# Mutational analysis of an antibody Fv against a Gemella response regulatory domain

The target was a response regulatory domain-containing protein from Gemella. The site comprised strand residues and neighboring helices and loops, presenting both aromatic and charged side chains.

Target sequence: MKTVLIVDDSSYYRSRGAEVVSRAGYEYYFAENGEQAVRMYRRIKPDFVTMDICMPIMDGLEATKEICTKFPGAKVLICSSVGHVPVYKRQAFANGACGVLPKEYDLDDLEFAISEIEIMNEEGVTQKS

Starting Fv: VH: QVQLVQSGAEVKKPGASVKVSCKASGYTFTLGQLHWVRQAPGQGLEWMGYITPGSGSTSYHQNFKDRVTMTRDTSISTAYMELSRLRSDDTAVYYCARKLFSPEDEQIKMIWGQGTTVTVSS VL: DIVMSQSPSSLSASVGDRVTITCKSSQSFGGGGIRPYDLAWYQQKPGKSPKLLIYWIDDRASGVPDRFSGSGSGTDFTLTISSLQPEDFATYYCQQSYKGPTFGQGTKLEIK

Here is the predicted structure of the unmutated complex.
Amino acid sequence: MKTVLIVDDSSYYRSRGAEVVSRAGYEYYFAENGEQAVRMYRRIKPDFVTMDICMPIMDGLEATKEICTKFPGAKVLICSSVGHVPVYKRQAFANGACGVLPKEYDLDDLEFAISEIEIMNEEGVTQKS
Amino acid sequence: QVQLVQSGAEVKKPGASVKVSCKASGYTFTLGQLHWVRQAPGQGLEWMGYITPGSGSTSYHQNFKDRVTMTRDTSISTAYMELSRLRSDDTAVYYCARKLFSPEDEQIKMIWGQGTTVTVSS
Amino acid sequence: DIVMSQSPSSLSASVGDRVTITCKSSQSFGGGGIRPYDLAWYQQKPGKSPKLLIYWIDDRASGVPDRFSGSGSGTDFTLTISSLQPEDFATYYCQQSYKGPTFGQGTKLEIK
């Protein structure tokens, strides 16, 4: 069964994300901060990560960088509220993120983001990175 | 506290069906998957399938796909496993089970129902 | 289906002994350092539900004593009990969760 690591310091958003990914057929695991996310990524090696950057913003961005540097091919989707996306979105992609989700994403949002990653992997991993 | 509480023992004749219930409490029922596992007397554990209560989607082991139906009722946090066309070798204890992960201690825990004994005899 | 084959099927040992139980899968659980596979070991005593001992090949579950350890890679996995205690006499099962969970046939550990 495919797996996801959900990283968010809010139990509400972790549970909400878990319900969505469960409906999409994924097994889920949690991390409450960036340090734990890096540690859990090593143990689980999930199919993808949803990373909240509305935690202390540098924690999510630094965790993304560390995961993507230590584990080439890691799939990190950034969860962000609309209000501060442009500058932090650019930094997240520079750190290795491969997609974005709205903070309160639903099943359609998730499935679209995953399909975009799969298309990029077939074309982008062999051509860019 | 997370619990899975199953329905009581059943005695059935060959050819009948049995429906075992598993009531969940202490967590949001629509999170994750719920598995069904059986164990014949003196035998090992045999995985039967799972249901995703959030969607109702199922995945059945090949050996059971023609005879098993797993369903749920989210309004009462209850899952069901129905096995049809019972044979004497379906005599077993049937368990529901789920995996829990606690980020606080970074450990997996398995929660098992107490088991439901189903006896199939003529 | 991934078939899990345990060895031995039964074993007699004394308190204090070091015990090794093996589990072999019909397929490799991945490669190239990407291992999302859940390879687990369970302990079961008569009349009880199974108890999780080891998950993710070598991680001990909560409350499991240090004498239990897991190891392995590829198709070959091991459960080791470093110094057998009276409460360790039980049946042990390995399980994979990569492609539809399947269990090994079990290893019965008896007192000598």

All structures and binding effects reported here were computed rather than measured. Binder residues carry the prefix HC (heavy chain) or LC (light chain), unprefixed residues belong to the target, and numbering is sequential along each chain. Each design was made from the template, the best sequence up to that point.

(1) Computed for HC G32->Q with HC F101->W: much weaker binding. HC G32 had hydrogen-bonded to S22 through its backbone, and HC F101 had rested against Y29 and M40. Either larger side chain may have crowded its site, but the variant could not be placed reliably.

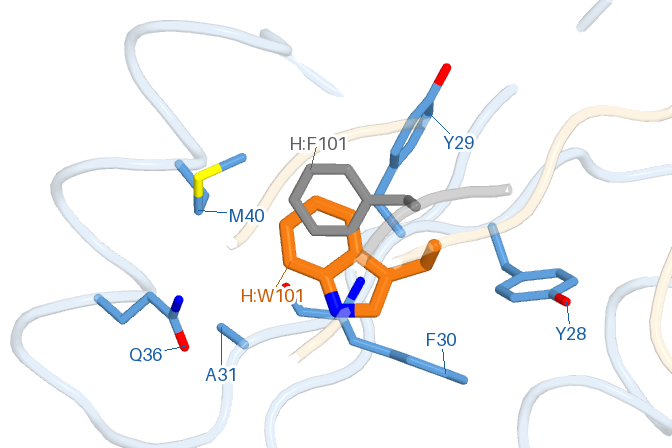
HC F101->W overlaid on the earlier pose near Y29, F30 and M40, with the old side chain gray, the new one orange and target residues blue. These views use one predicted model apiece and draw its polar contacts as dashes; a bond that most other predictions lack is treated as absent in the text.

(2) Applied together, HC Q33->Y and HC K99->E were predicted to be highly detrimental to binding. HC Q33 had contacted M1 and the Y26 backbone, while HC K99 had formed a salt bridge with E27. No dependable pose emerged, although repulsion between the new glutamate and E27 was a plausible contributor.

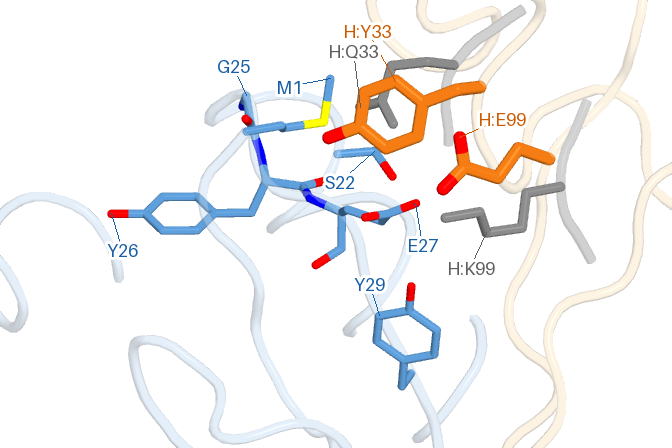
HC Q33->Y and HC K99->E overlaid on the earlier pose near M1, Y26 and E27.

(3) Following HC R98->N and HC E106->I, the modelled complex was far less stable and its geometry uncertain. HC R98 had hydrogen-bonded to Y28. HC E106 had hydrogen-bonded to Q36 and paired with R39 and R43, interactions that an isoleucine side chain cannot make.

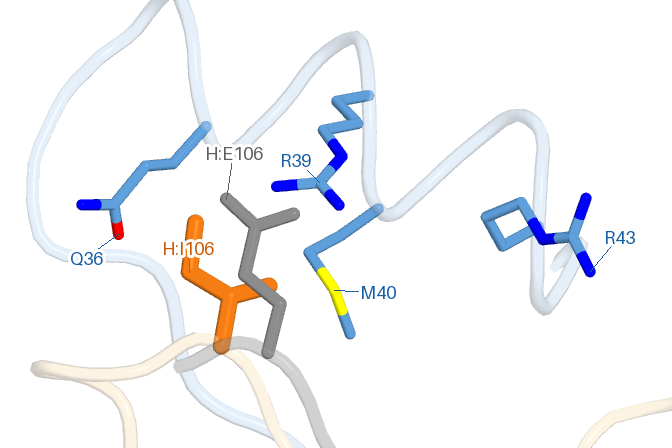
HC E106->I with Q36, R39, M40 and R43.

(4) HC F101->M with LC R35->K sharply weakened predicted affinity and left the pose unresolved. LC R35 had only grazed I44 and K45, so removal of the aromatic ring from Y29 and M40 seemed the likelier cause, though neither mutation was tested alone.

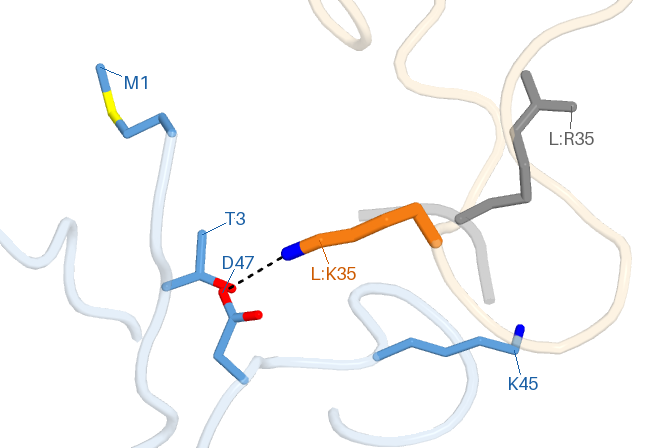
LC R35->K with M1, T3, K45 and D47.

(5) In predicted binding, HC E104->K with LC I34->G was an improvement, and this design became the template. HC E104 had lain close to the like-charged E32, and lysine presumably relieved that repulsion, despite making no persistent contact here. LC I34 had scarcely reached K45, whereas the glycine backbone hydrogen-bonded to it. Either change may have outweighed the loss of the hydrogen bond between HC R98 and Y28.

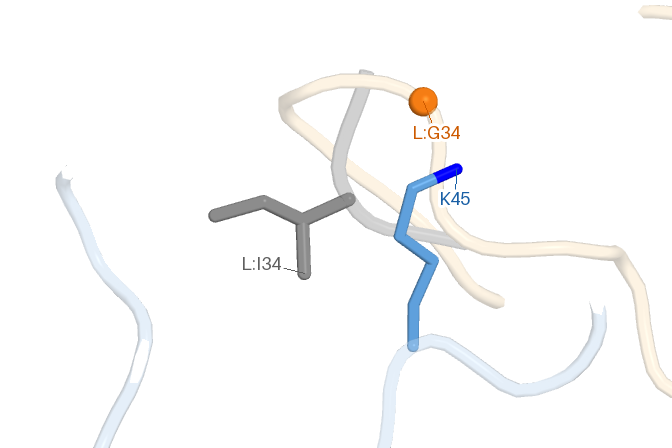
LC I34->G beside K45.

(6) The binder bearing HC K104->E and HC I108->L was expected to hold the target far worse than the template. The first mutation returned a negative charge near E32, and the second altered the branching of a side chain packed against Y29. Without a credible pose, their roles remained unclear.

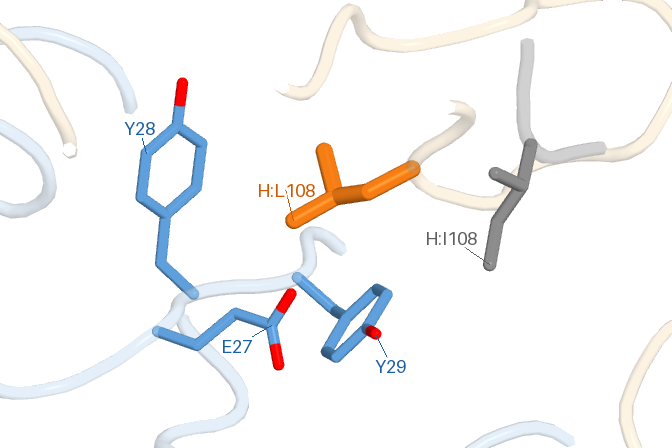
HC I108->L overlaid on the earlier pose near E27, Y28 and Y29.

(7) Calculation for HC R98->Y with LC R35->H gave much weaker binding. In the template, HC R98 had only brushed Y28, but LC R35 had formed a salt bridge with D47, which a largely neutral histidine would poorly replace. Neither new residue kept steady contact. HC T30 also lost E19, and gains elsewhere apparently did not compensate.

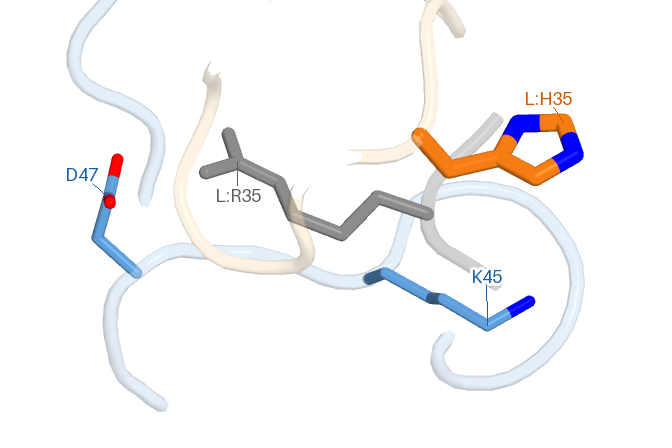
LC R35->H with K45 and D47.

(8) Applied to the template, HC S55->R and HC I108->F were predicted to harm binding severely. HC S55 had lain against R23, where another arginine could be repelled, and phenylalanine may have been too bulky for the HC I108 site on Y29. No reliable structure was available to check either inference.

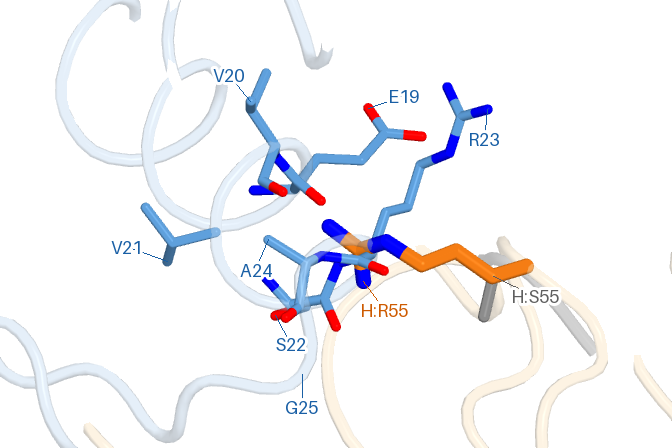
HC S55->R overlaid on the earlier pose near E19, S22 and R23.

(9) Following HC I108->W and LC G33->D, the computed complex was far less stable, with no well-defined pose. LC G33 had made only marginal contact with K45. Leucine, phenylalanine and tryptophan had now each replaced HC I108 in a poor design, suggesting that isoleucine's shape suited Y29, although a second mutation was always present.

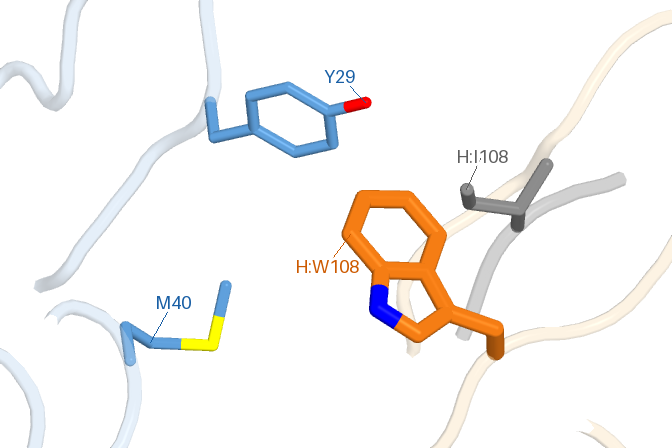
HC I108->W with Y29 and M40.

(10) HC F101->G with LC R35->K greatly reduced predicted affinity, and the binder could not be positioned with confidence. Glycine removed the ring that had packed against Y29, F30 and M40. Lysine kept the positive charge but may have lacked arginine's reach toward D47.

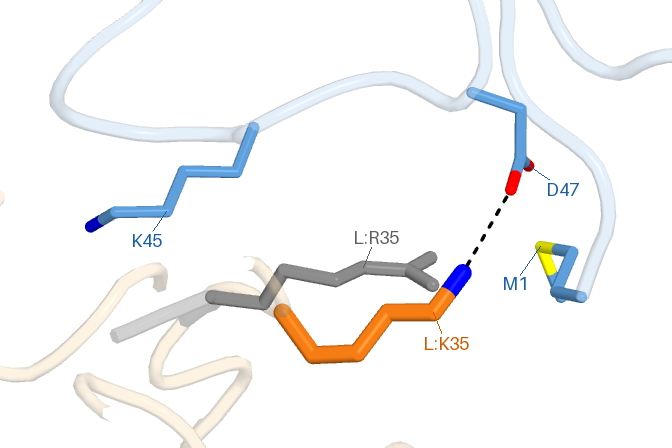
LC R35->K with M1, K45 and D47.

(11) In terms of modelled binding, HC L100->D with LC P101->Y was a step forward, and both were retained in the template. Neither original residue had engaged the target steadily, nor did the aspartate. The tyrosine, however, packed against M1 and hydrogen-bonded to E27, a pairing suited to a ring bearing a hydroxyl. HC R98 regained its bond to Y28, and LC S97 formed a backbone hydrogen bond with M1.

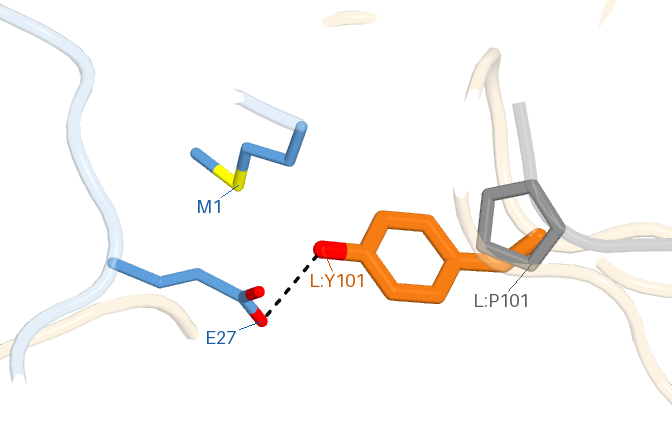
LC P101->Y with M1 and E27.

(12) The binder bearing HC L31->I and LC D38->R was predicted to hold the target better than the template and replaced it. Isoleucine kept the packing against A18, E19 and Y28 and added S15. LC D38 had merely skimmed M1, whereas the longer, positive arginine formed a salt bridge with E27. HC D100 also gained a hydrogen bond to Y28. Together these apparently outweighed losses at R23, E32 and R43.

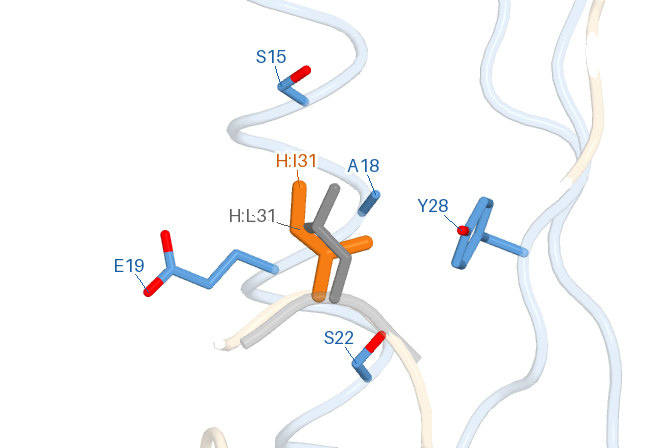
HC L31->I with S15, A18, E19 and Y28.

(13) Computed for HC T30->K with HC I31->R: far weaker binding. Lysine lost the threonine's hydrogen bond and packing with E19, and arginine left the patch around A18 and Y28, only grazing F30. The binder shifted, giving up contacts with M1. Long, charged side chains seemed ill suited to this close fit, despite the nearby acidic E19.

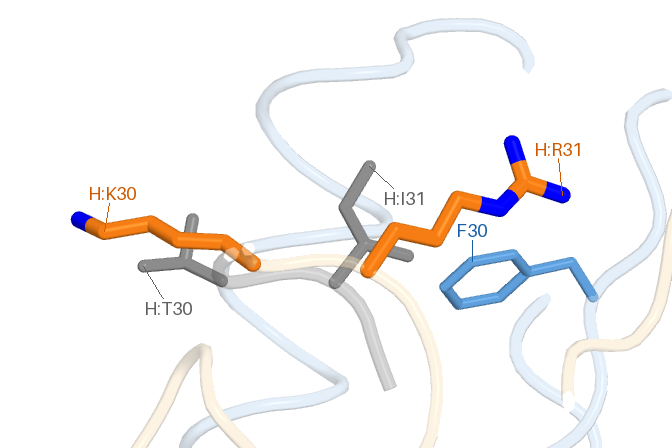
HC T30->K and HC I31->R with F30, the old binder overlaid on the new pose.

(14) Applied together, HC Q33->H and LC R35->G were predicted to be roughly neutral for binding and were not adopted. Histidine kept M1, added packing against S22 and hydrogen-bonded to the Y26 backbone. Glycine surrendered the D47 salt bridge and the hydrogen bond to the K45 backbone. The gains and losses may have cancelled.

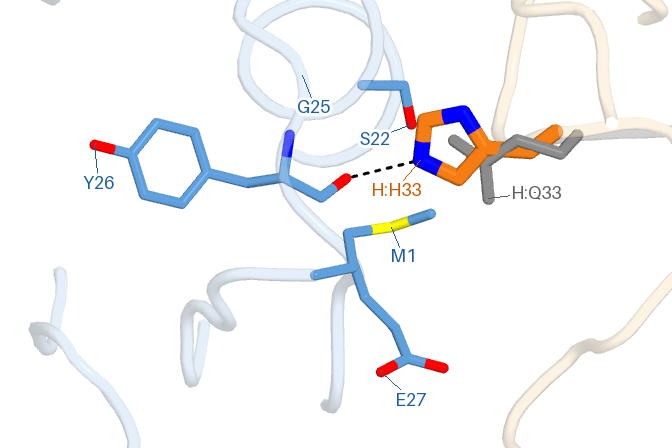
HC Q33->H with M1, S22 and Y26.

(15) In predicted binding, the reversions HC D100->L and LC R38->D were a step backward. They removed, respectively, a hydrogen bond to Y28 and a salt bridge with E27, and neither restored residue made lasting contact. This suggested that at least one of those polar interactions contributed.

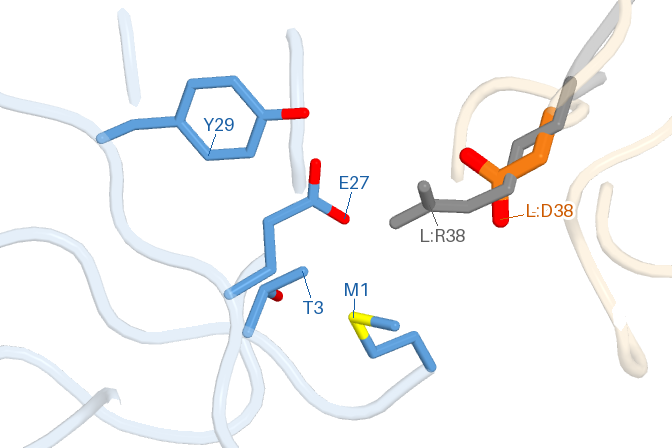
LC R38->D with M1, T3, E27 and Y29.

Design 12 was the best overall, with a confidently modelled interface and far better predicted binding than the starting Fv. It carried HC L31->I, HC L100->D, HC E104->K, LC I34->G, LC D38->R and LC P101->Y.

Final Fv: VH: QVQLVQSGAEVKKPGASVKVSCKASGYTFTIGQLHWVRQAPGQGLEWMGYITPGSGSTSYHQNFKDRVTMTRDTSISTAYMELSRLRSDDTAVYYCARKDFSPKDEQIKMIWGQGTTVTVSS VL: DIVMSQSPSSLSASVGDRVTITCKSSQSFGGGGGRPYRLAWYQQKPGKSPKLLIYWIDDRASGVPDRFSGSGSGTDFTLTISSLQPEDFATYYCQQSYKGYTFGQGTKLEIK

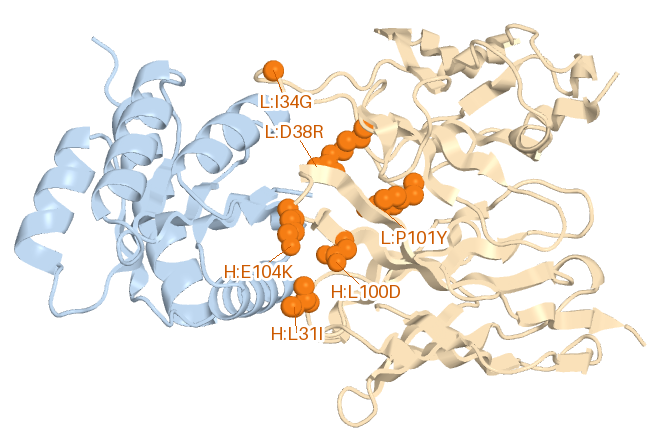
The final complex, with the target pale blue, the binder pale orange and side chains differing from the start as orange spheres.

Because mutations came in pairs, preferences at single positions remained inferences. The predictions favored closely fitted hydrophobic side chains: phenylalanine at HC 101 against Y29, F30 and M40, isoleucine at HC 108 against Y29, and a branched aliphatic residue at HC 31 against A18 and Y28. Small residues at HC 30 and HC 32 supplied hydrogen bonds to E19 and S22, as did HC R98 and HC D100 to Y28.

Around this core, the predictions favored complementary charges: HC K99 and LC R38 at E27, LC R35 at D47, HC E106 at R39 and R43, and LC D59 at R43. They disfavored acidic residues near E27 or E32, a basic residue near R23, long polar side chains at HC 30 to 32, and changes in size or shape at HC 101 and HC 108.